Client: The target is an MvdD-like pre-ATP grasp domain-containing protein from Ruminococcus flavefaciens, possibly just one domain: MSKILIITYSYDKTVDYIMKKFNHKADFFRFNVDLFSEYKVTISAVNWEIAHGNDTISKDTTTSIYYRKPAFPDTSEFEIEYRRMINSDILAIIYGLSQQLFQLLYGIQVQKQEN

The starting binder is a nanobody, numbered sequentially along its chain: EVQLVESGGGLVQPGGSLRLSCAASGRTSSINNMAWFRQAPGQEREFVAGISLGENLELYADSVRGRFTNSRDNSKNTLYLQMNSLRAEDTAVYYCAAFRTRRFLLVHRPSVVDYWGQGTLVTVSS

Backbone model:
């Protein structure tokens, strides 16, 4: 089943409108990055899957990706160094999804951080 | 310090299932990400599966994706590996790994591991 991945945040009114208006014509998966902890993200070199409750999307079922205004989750309860590590992983995952380059995730991520 | 003890290995037929456990003890509050690695005779230790502290991020080697599922119970400081549809090439010593780093996308690298278990043998043979 093919789906459209929307990378956004939970208060994105434009995405609210698009989904409400076009939900009968397209199957959307909304990835609210500010609520990252509600999603299960499963990654391998050649594939990825995102689950939210009973809904899922994967590389193989994604026909297009609509990149909006993702926002980081609220991590203000954690030490600043831990917050930076969380955000770095979120950015790397968003980058991999946006570029559809998860097969290179290990290499790209390792090269940039070690250099 | 942290000690990791694996259990659940054994002999199983191809197509069978096994569940591995890894109990962590000691200074477990320093543990963040956890992973499974394996080493077959004559081969280098290779990454199998990793899971974040929050349990919402999972990383798998392509050879096991769809067949193996890792999980963790943070209240028991225990990591699990459910292995289904086992094949002869899955035969190896399986090692539990724990990381102090919060950088989840590094967990496939053996050089980043802070604590290793002693391993549990899995043999898949007809």
């Amino acid at each position: 089943m093919s789906k459209i991945l929307i990378i956004t945040y939970s208060y994105d009114k434009t995405v609210d409108y698009i989904m409400k208006k076009f939900n009968h014509k397209a199957d959307f998966f909304r990835f609210n990055v500010d609520l990252f902890s509600e999603y299960k993200v499963t990654i391998s070199a050649v594939n990825w899957e995102i689950a939210h409750g009973n809904d899922t999307i994967s590389k193989d079922t994604t026909t297009s990706i609509y990149y909006r205004k993702p926002a980081f989750p609220d991590t203000s309860e954690f030490e600043i160094e831990y917050r930076r590590m969380i955000n770095s992983d979120i950015l790397a995952i968003i980058y991999g999804l946006s570029q559809q380059l998860f097969q290179l995730l290990y290499g790209i991520q390792v090269q940039k951080q070690e250099n | 310090e942290v000690q990791l003890v694996e259990s659940g290995g054994g002999l199983v037929q191809p197509g069978g299932s096994l569940r591995l456990s890894c109990a962590a003890s000691g200074r477990t509050s320093s543990i963040n990400n956890m992973a499974w690695f394996r080493q077959a005779p004559g081969q280098e230790r290779e990454f199998v599966a990793g899971i974040s502290l929050g349990e919402n991020l999972e990383l798998y080697a392509d050879s096991v994706r769809g067949r193996f599922t890792n999980s963790r119970d943070n209240s028991k400081n225990t990591l699990y590996l459910q292995m289904n549809s086992l094949r002869a090439e899955d035969t190896a010593v399986y090692y539990c790994a724990a990381f102090r780093t919060r950088r989840f996308l590094l967990v496939h690298r053996p050089s980043v591991v802070d604590y290793w278990g002693q391993g549990t043998l899995v043999t898949v043979s007809s």

Where do they meet?

Consultant: The binder's CDR2 pairs backbone to backbone with the target strand K40 to I43, while its CDR3 lies against helical residues including M85 and D89. Structures and outcomes here are all computed predictions, not measurements. Each variant is compared with the parent, the best design so far.

Client: Take L57->S with R109->Y. In CDR2, L57 packs against target F36, V41 and I93; in CDR3, R109 only grazes target V110.

Consultant: The model finds this variant far less likely to bind and cannot place it with confidence. Losing leucine's hydrophobic contacts is a plausible cause, but no reliable pose confirms it.

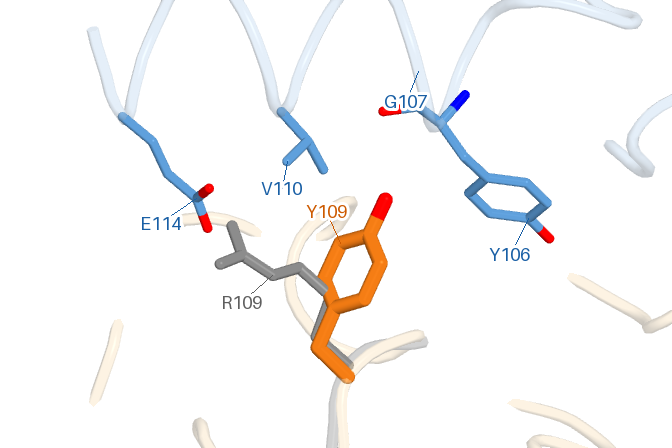
R109->Y overlaid on the parent's pose near target Y106 and V110, with the old side chain gray, the new orange and target residues blue. Only one of the repeated predictions is pictured each time, with dashes for its possible hydrogen bonds; the text counts only contacts that most of the models share.

Client: What about N56->F with L105->F? N56 hydrogen-bonds to the backbone of target Y39 and V41; binder L105, in CDR3, touches the target's own L105.

Consultant: Binding is predicted to be less likely. F56 meets target F36 and keeps the main-chain bond to V41, but its ring cannot bond to Y39, which may be the cost. F105 moves to target I43 and I93.

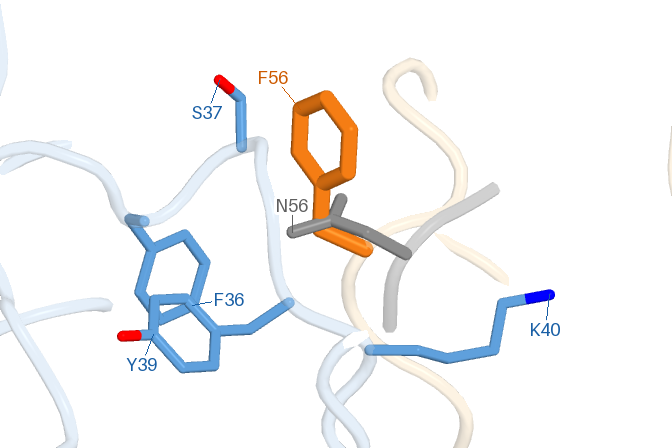
N56->F beside target F36 and Y39.

Client: And N56->T with L59->I? L59, also in CDR2, rests on target I43 and Y106.

Consultant: This one is less likely to bind, by the model. I59 keeps both partners, whereas T56 loses the Y39 bond, perhaps because threonine is too short.

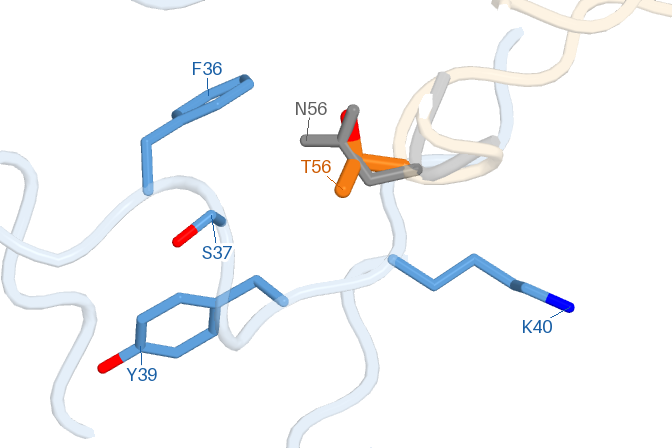
N56->T beside target S37 and Y39.

Client: Consider E55->F with E58->D, both in CDR2. E55 has no steady contact. E58 touches target K40 and T42, forms a salt bridge with K40 and pairs with the strand.

Consultant: The model rates it more likely to bind, so it becomes the parent. F55 packs against target F36, F78 and I86, while D58 retains the bridge and pairing. The pose shifts, bringing binder N32 and N33 to target Y82 and binder N56 to the S37 backbone. Covering a hydrophobic patch probably helps, though neither replacement is isolated.

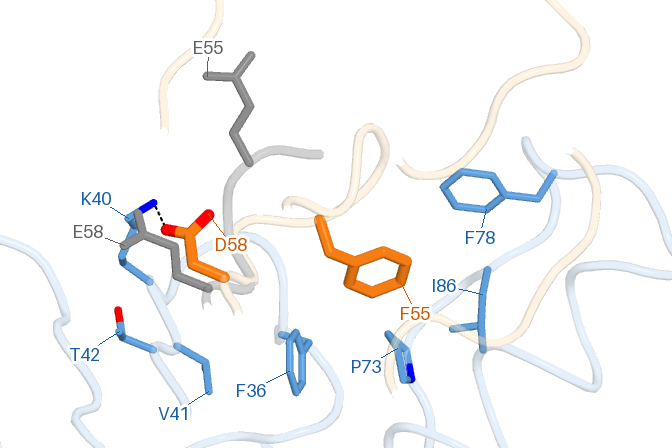
E55->F and E58->D among target F36, K40, F78 and I86.

Client: How about R103->I with L105->F in CDR3? R103 lies along target M85, S88 and D89, with a salt bridge to D89, which binder L105 now touches too.

Consultant: Predicted binding becomes far less likely. The pose moves, I103 hardly reaches the helix, and F105 settles on target I43, A92 and I93. Removing the positive partner of D89 may outweigh that packing.

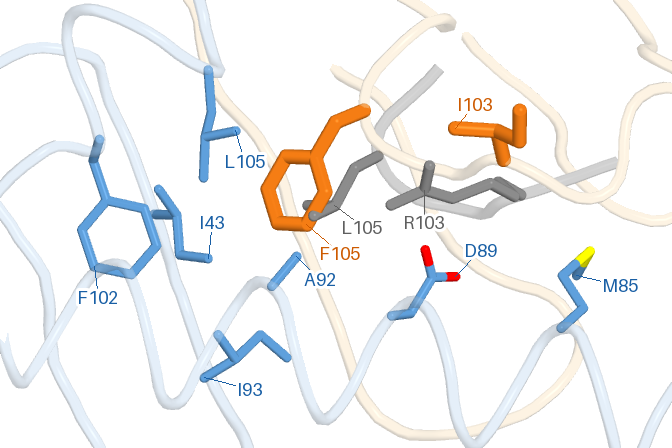
R103->I and L105->F near target M85, D89 and I93.

Client: What of F55->G with H108->Y? F55 covers the hydrophobic patch, and CDR3's H108 leans on target Y106.

Consultant: By the model, it is less likely to bind. In a shifted pose, G55 makes only a backbone bond to target K40, and Y108 switches to target I108. Glycine leaves the patch bare, a likely penalty.

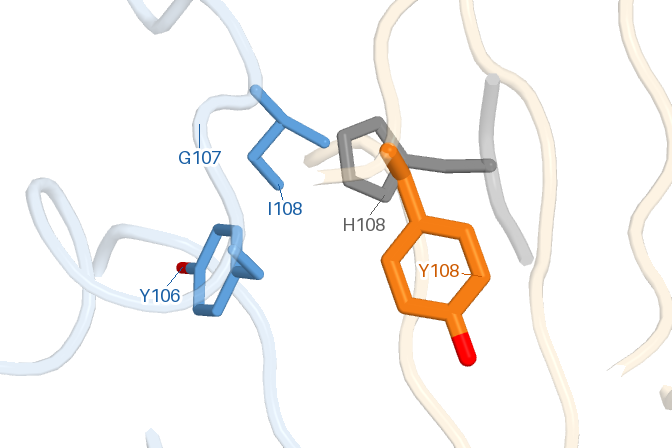
H108->Y near target Y106 and I108.

Client: Suppose N32->W with N56->W. CDR1's N32 touches target Y82; N56 touches K40 and bonds to the backbone of S37, Y39 and V41.

Consultant: That is far less likely to bind in the prediction. W32 stays on Y82, but W56 trades the S37 and Y39 bonds for packing on S37 and F78. Its bulk may displace binder F55, which leaves F78 as the pose shifts.

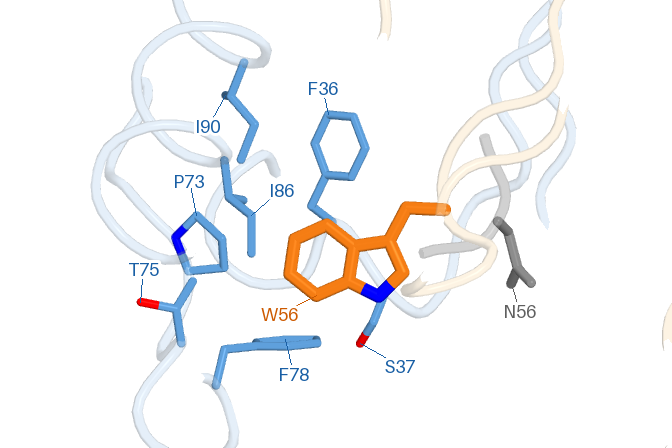
N56->W near target S37 and F78.

Client: And G54->Y with N56->Q? G54, in CDR2, just brushes target F78, while N56 has those backbone bonds.

Consultant: The prediction makes binding more likely, and this is the new parent. Y54 packs on F78. Q56 keeps the S37 and V41 bonds and lies against Y39 and K40, and binder L105 gains a backbone bond to target D89. Added packing with an amide retained at 56 could explain it.

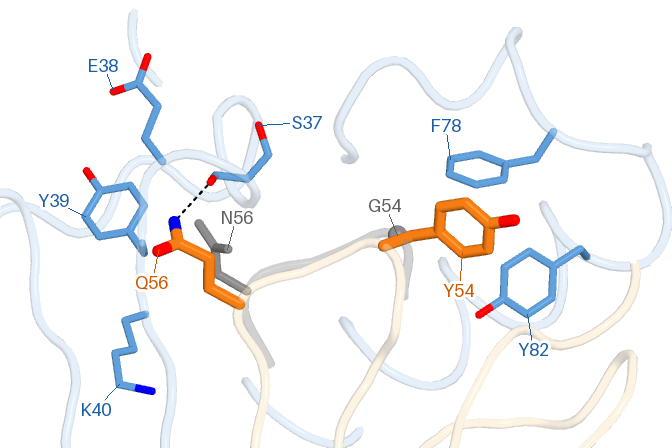
G54->Y and N56->Q near target S37, Y39 and F78.

Client: What happens with F55->M and L57->V? F55 touches target F36, S37, F78 and I86; L57 touches F36, V41 and I93.

Consultant: It comes out less likely to bind, by the model. V57 keeps its partners, but M55 gives up S37 and F78 while reaching D89. A flexible chain may cover the patch less well than a ring.

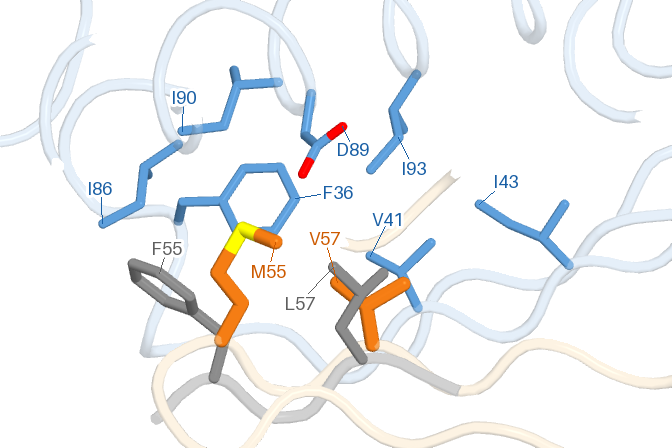
F55->M and L57->V near target F36, V41 and I86.

Client: Take Q56->K with L59->Y. Q56 bonds to the target's S37 backbone, and L59 sits on I43 and Y106.

Consultant: The model judges it less likely to bind. K56 loses that bond and puts positive charge beside target K40, possibly an unfavorable pairing. Y59 adds target S44, but binder D62 loses contacts with A45 and V46.

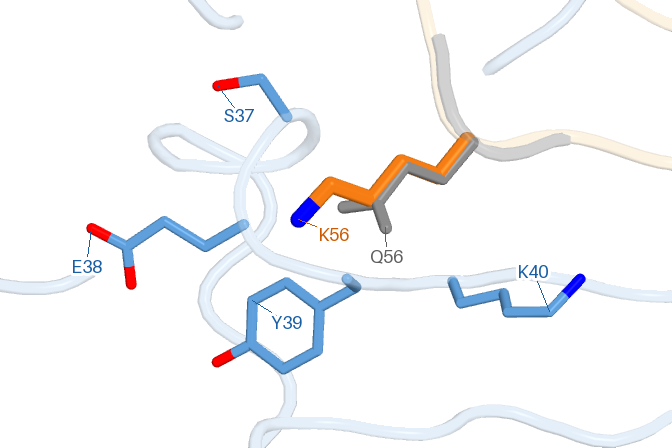
Q56->K beside target S37 and K40.

Client: How does Y54->L with L57->Y fare? Y54 rests on target F78, and L57 on F36, V41 and I93.

Consultant: It is modelled as far less likely to bind. L54 moves to target I86, and Y57 loses V41. Binder F55 also leaves F36, and the R103 salt bridge breaks, suggesting that tyrosine at 57 disturbs its neighbors.

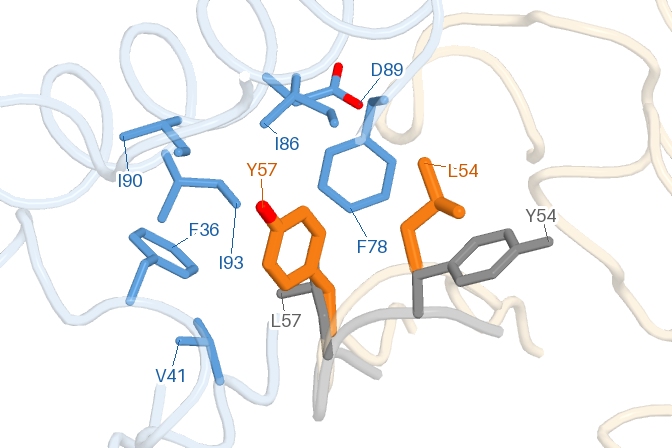
Y54->L and L57->Y near target F36, V41 and F78.

Client: And L57->F with L106->V? L57 has the same partners, while binder L106, in CDR3, has no steady one.

Consultant: Here binding is less likely, by the model. F57 keeps leucine's partners and V106 stays out of contact, so the contacts don't explain the drop.

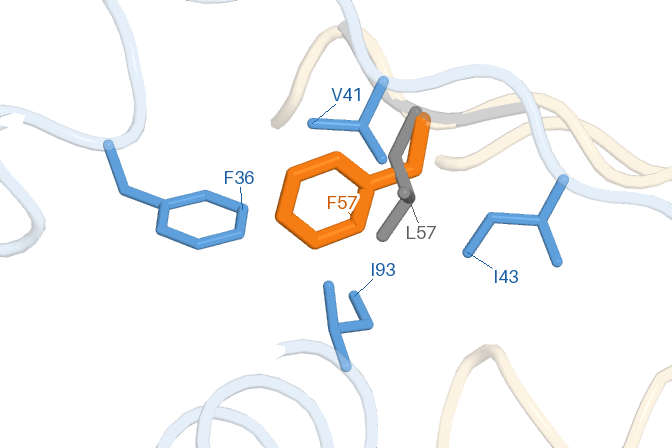
L57->F near target F36, V41 and I93.

Client: Consider Q56->W with L105->N. Q56 bonds to target S37; binder L105 packs on D89 and I93, with a backbone bond to D89.

Consultant: The model puts it as far less likely to bind. W56 loses the S37 bond, N105 abandons its partners for target Y106, and the pose shifts. Bulk at a polar spot and polarity at a hydrophobic one could both hurt.

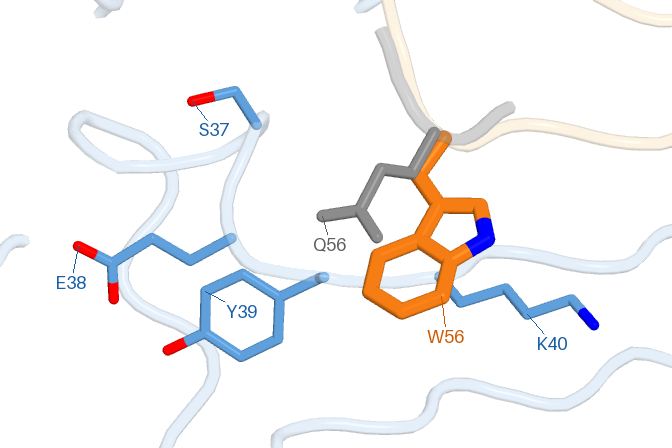
Q56->W beside target S37, Y39 and K40.

Client: What about R103->Q with L105->I? Both old residues engage target D89, arginine by charge and leucine by backbone and packing.

Consultant: Binding looks far less likely in the model. Q103 touches only target M85, and I105 keeps the backbone bond but packs on A92 instead. Neutral glutamine cannot form the salt bridge, which probably matters.

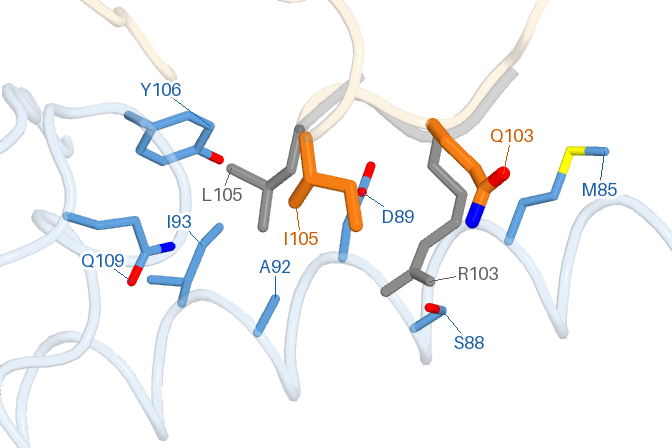
R103->Q and L105->I near target M85, D89 and A92.

Client: Suppose N32->Y with L105->H. N32 touches target Y82, and binder L105 holds D89 and I93.

Consultant: This variant is far less likely to bind, as predicted. Y32 has no lasting contact, H105 merely skims target A92, and the salt bridges of binder D58 and R103 vanish. Histidine may be too polar for leucine's place.

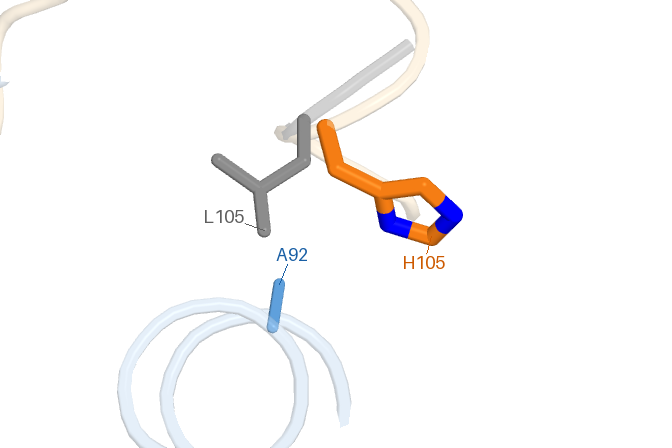
L105->H near target A92, with the parent overlaid on the new pose.

Client: And F55->P with R109->I? F55 spans target F36, S37, F78 and I86; R109 has no steady contact.

Consultant: By the model, binding is far less likely. P55 touches target F36, I86 and I90 but misses S37 and F78, and I109 makes no stable contact. Binder Q56 loses its packing and R103 its bridge, so proline may distort CDR2.

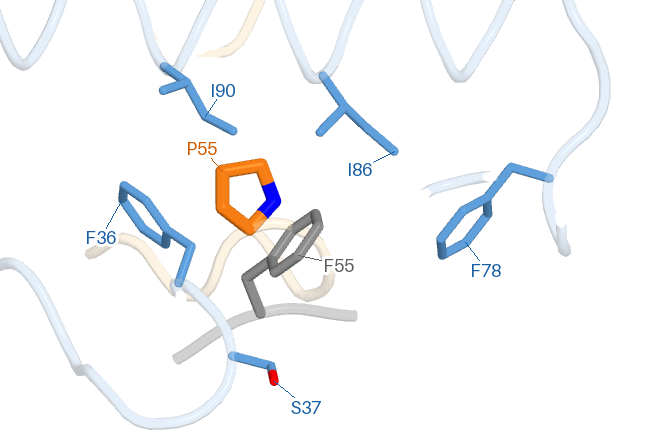
F55->P among target F36, F78 and I86.

Client: What of L57->G with L59->F? L57 packs on target F36, V41 and I93, and L59 on I43 and Y106.

Consultant: The prediction has it far less likely to bind. F59 adds target S44, but G57 scarcely touches V41. Binder F55 slides toward I93, perhaps into the vacated space, and the R103 bridge is lost.

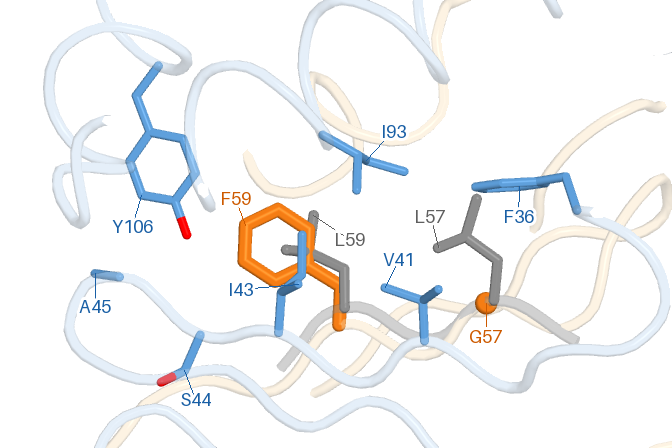
L57->G and L59->F near target V41, I43 and Y106.

Client: Take Y54->N with D58->Y. Y54 packs on target F78; D58 pairs with the strand and forms a salt bridge with K40.

Consultant: It is more likely to bind, by the model, and becomes the parent. N54 keeps F78 and adds a hydrogen bond to target Y82. Y58 preserves the pairing and lies across K40 and T42, although binder L57 loses I93. The new packing and bond may together outweigh the lost bridge.

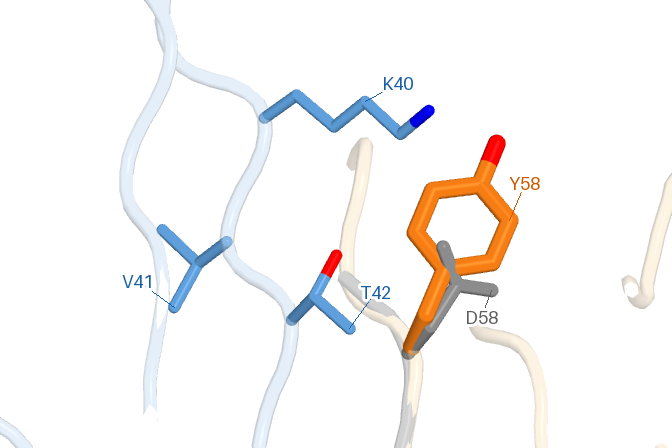
D58->Y beside target K40, V41 and T42.

Client: Which design is best overall?

Consultant: That one, carrying G54->N, E55->F, N56->Q and E58->Y relative to the start. It has a confidently predicted interface and is modelled as far more likely to bind than the starting nanobody: EVQLVESGGGLVQPGGSLRLSCAASGRTSSINNMAWFRQAPGQEREFVAGISLNFQLYLYADSVRGRFTNSRDNSKNTLYLQMNSLRAEDTAVYYCAAFRTRRFLLVHRPSVVDYWGQGTLVTVSS

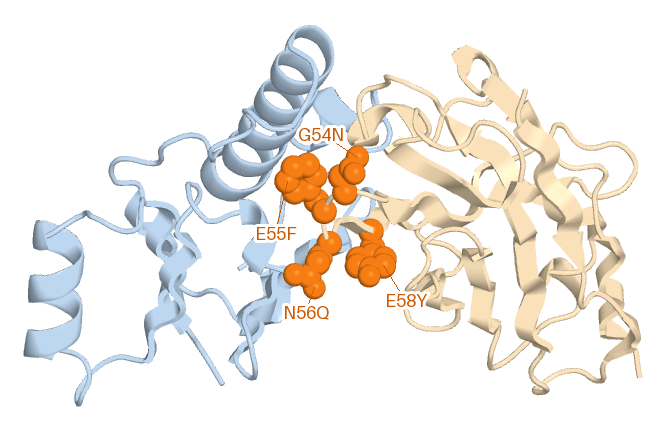
The final complex, target pale blue and binder pale orange, with changed side chains as orange spheres.

Client: So what does this target want from a binder?

Consultant: The predictions favor a CDR2 whose positions 56, 58 and 60 pair with the target strand at V41 and I43. Around that, they favor phenylalanine at 55 for the target's F36, F78 and I86 patch, an amide at 56 for its S37 backbone, and leucines at 57 and 59. Position 58 need not be acidic, since tyrosine there with asparagine at 54 does best. In CDR3, they favor arginine at 103 for target D89 and leucine at 105 beside target I93.

Because replacements come in pairs, these assignments are inferences. They argue against glycine or proline at 55, rings or lysine at 56, shrinking or enlarging 57, polar residues at 105, and removing the positive charge at 103.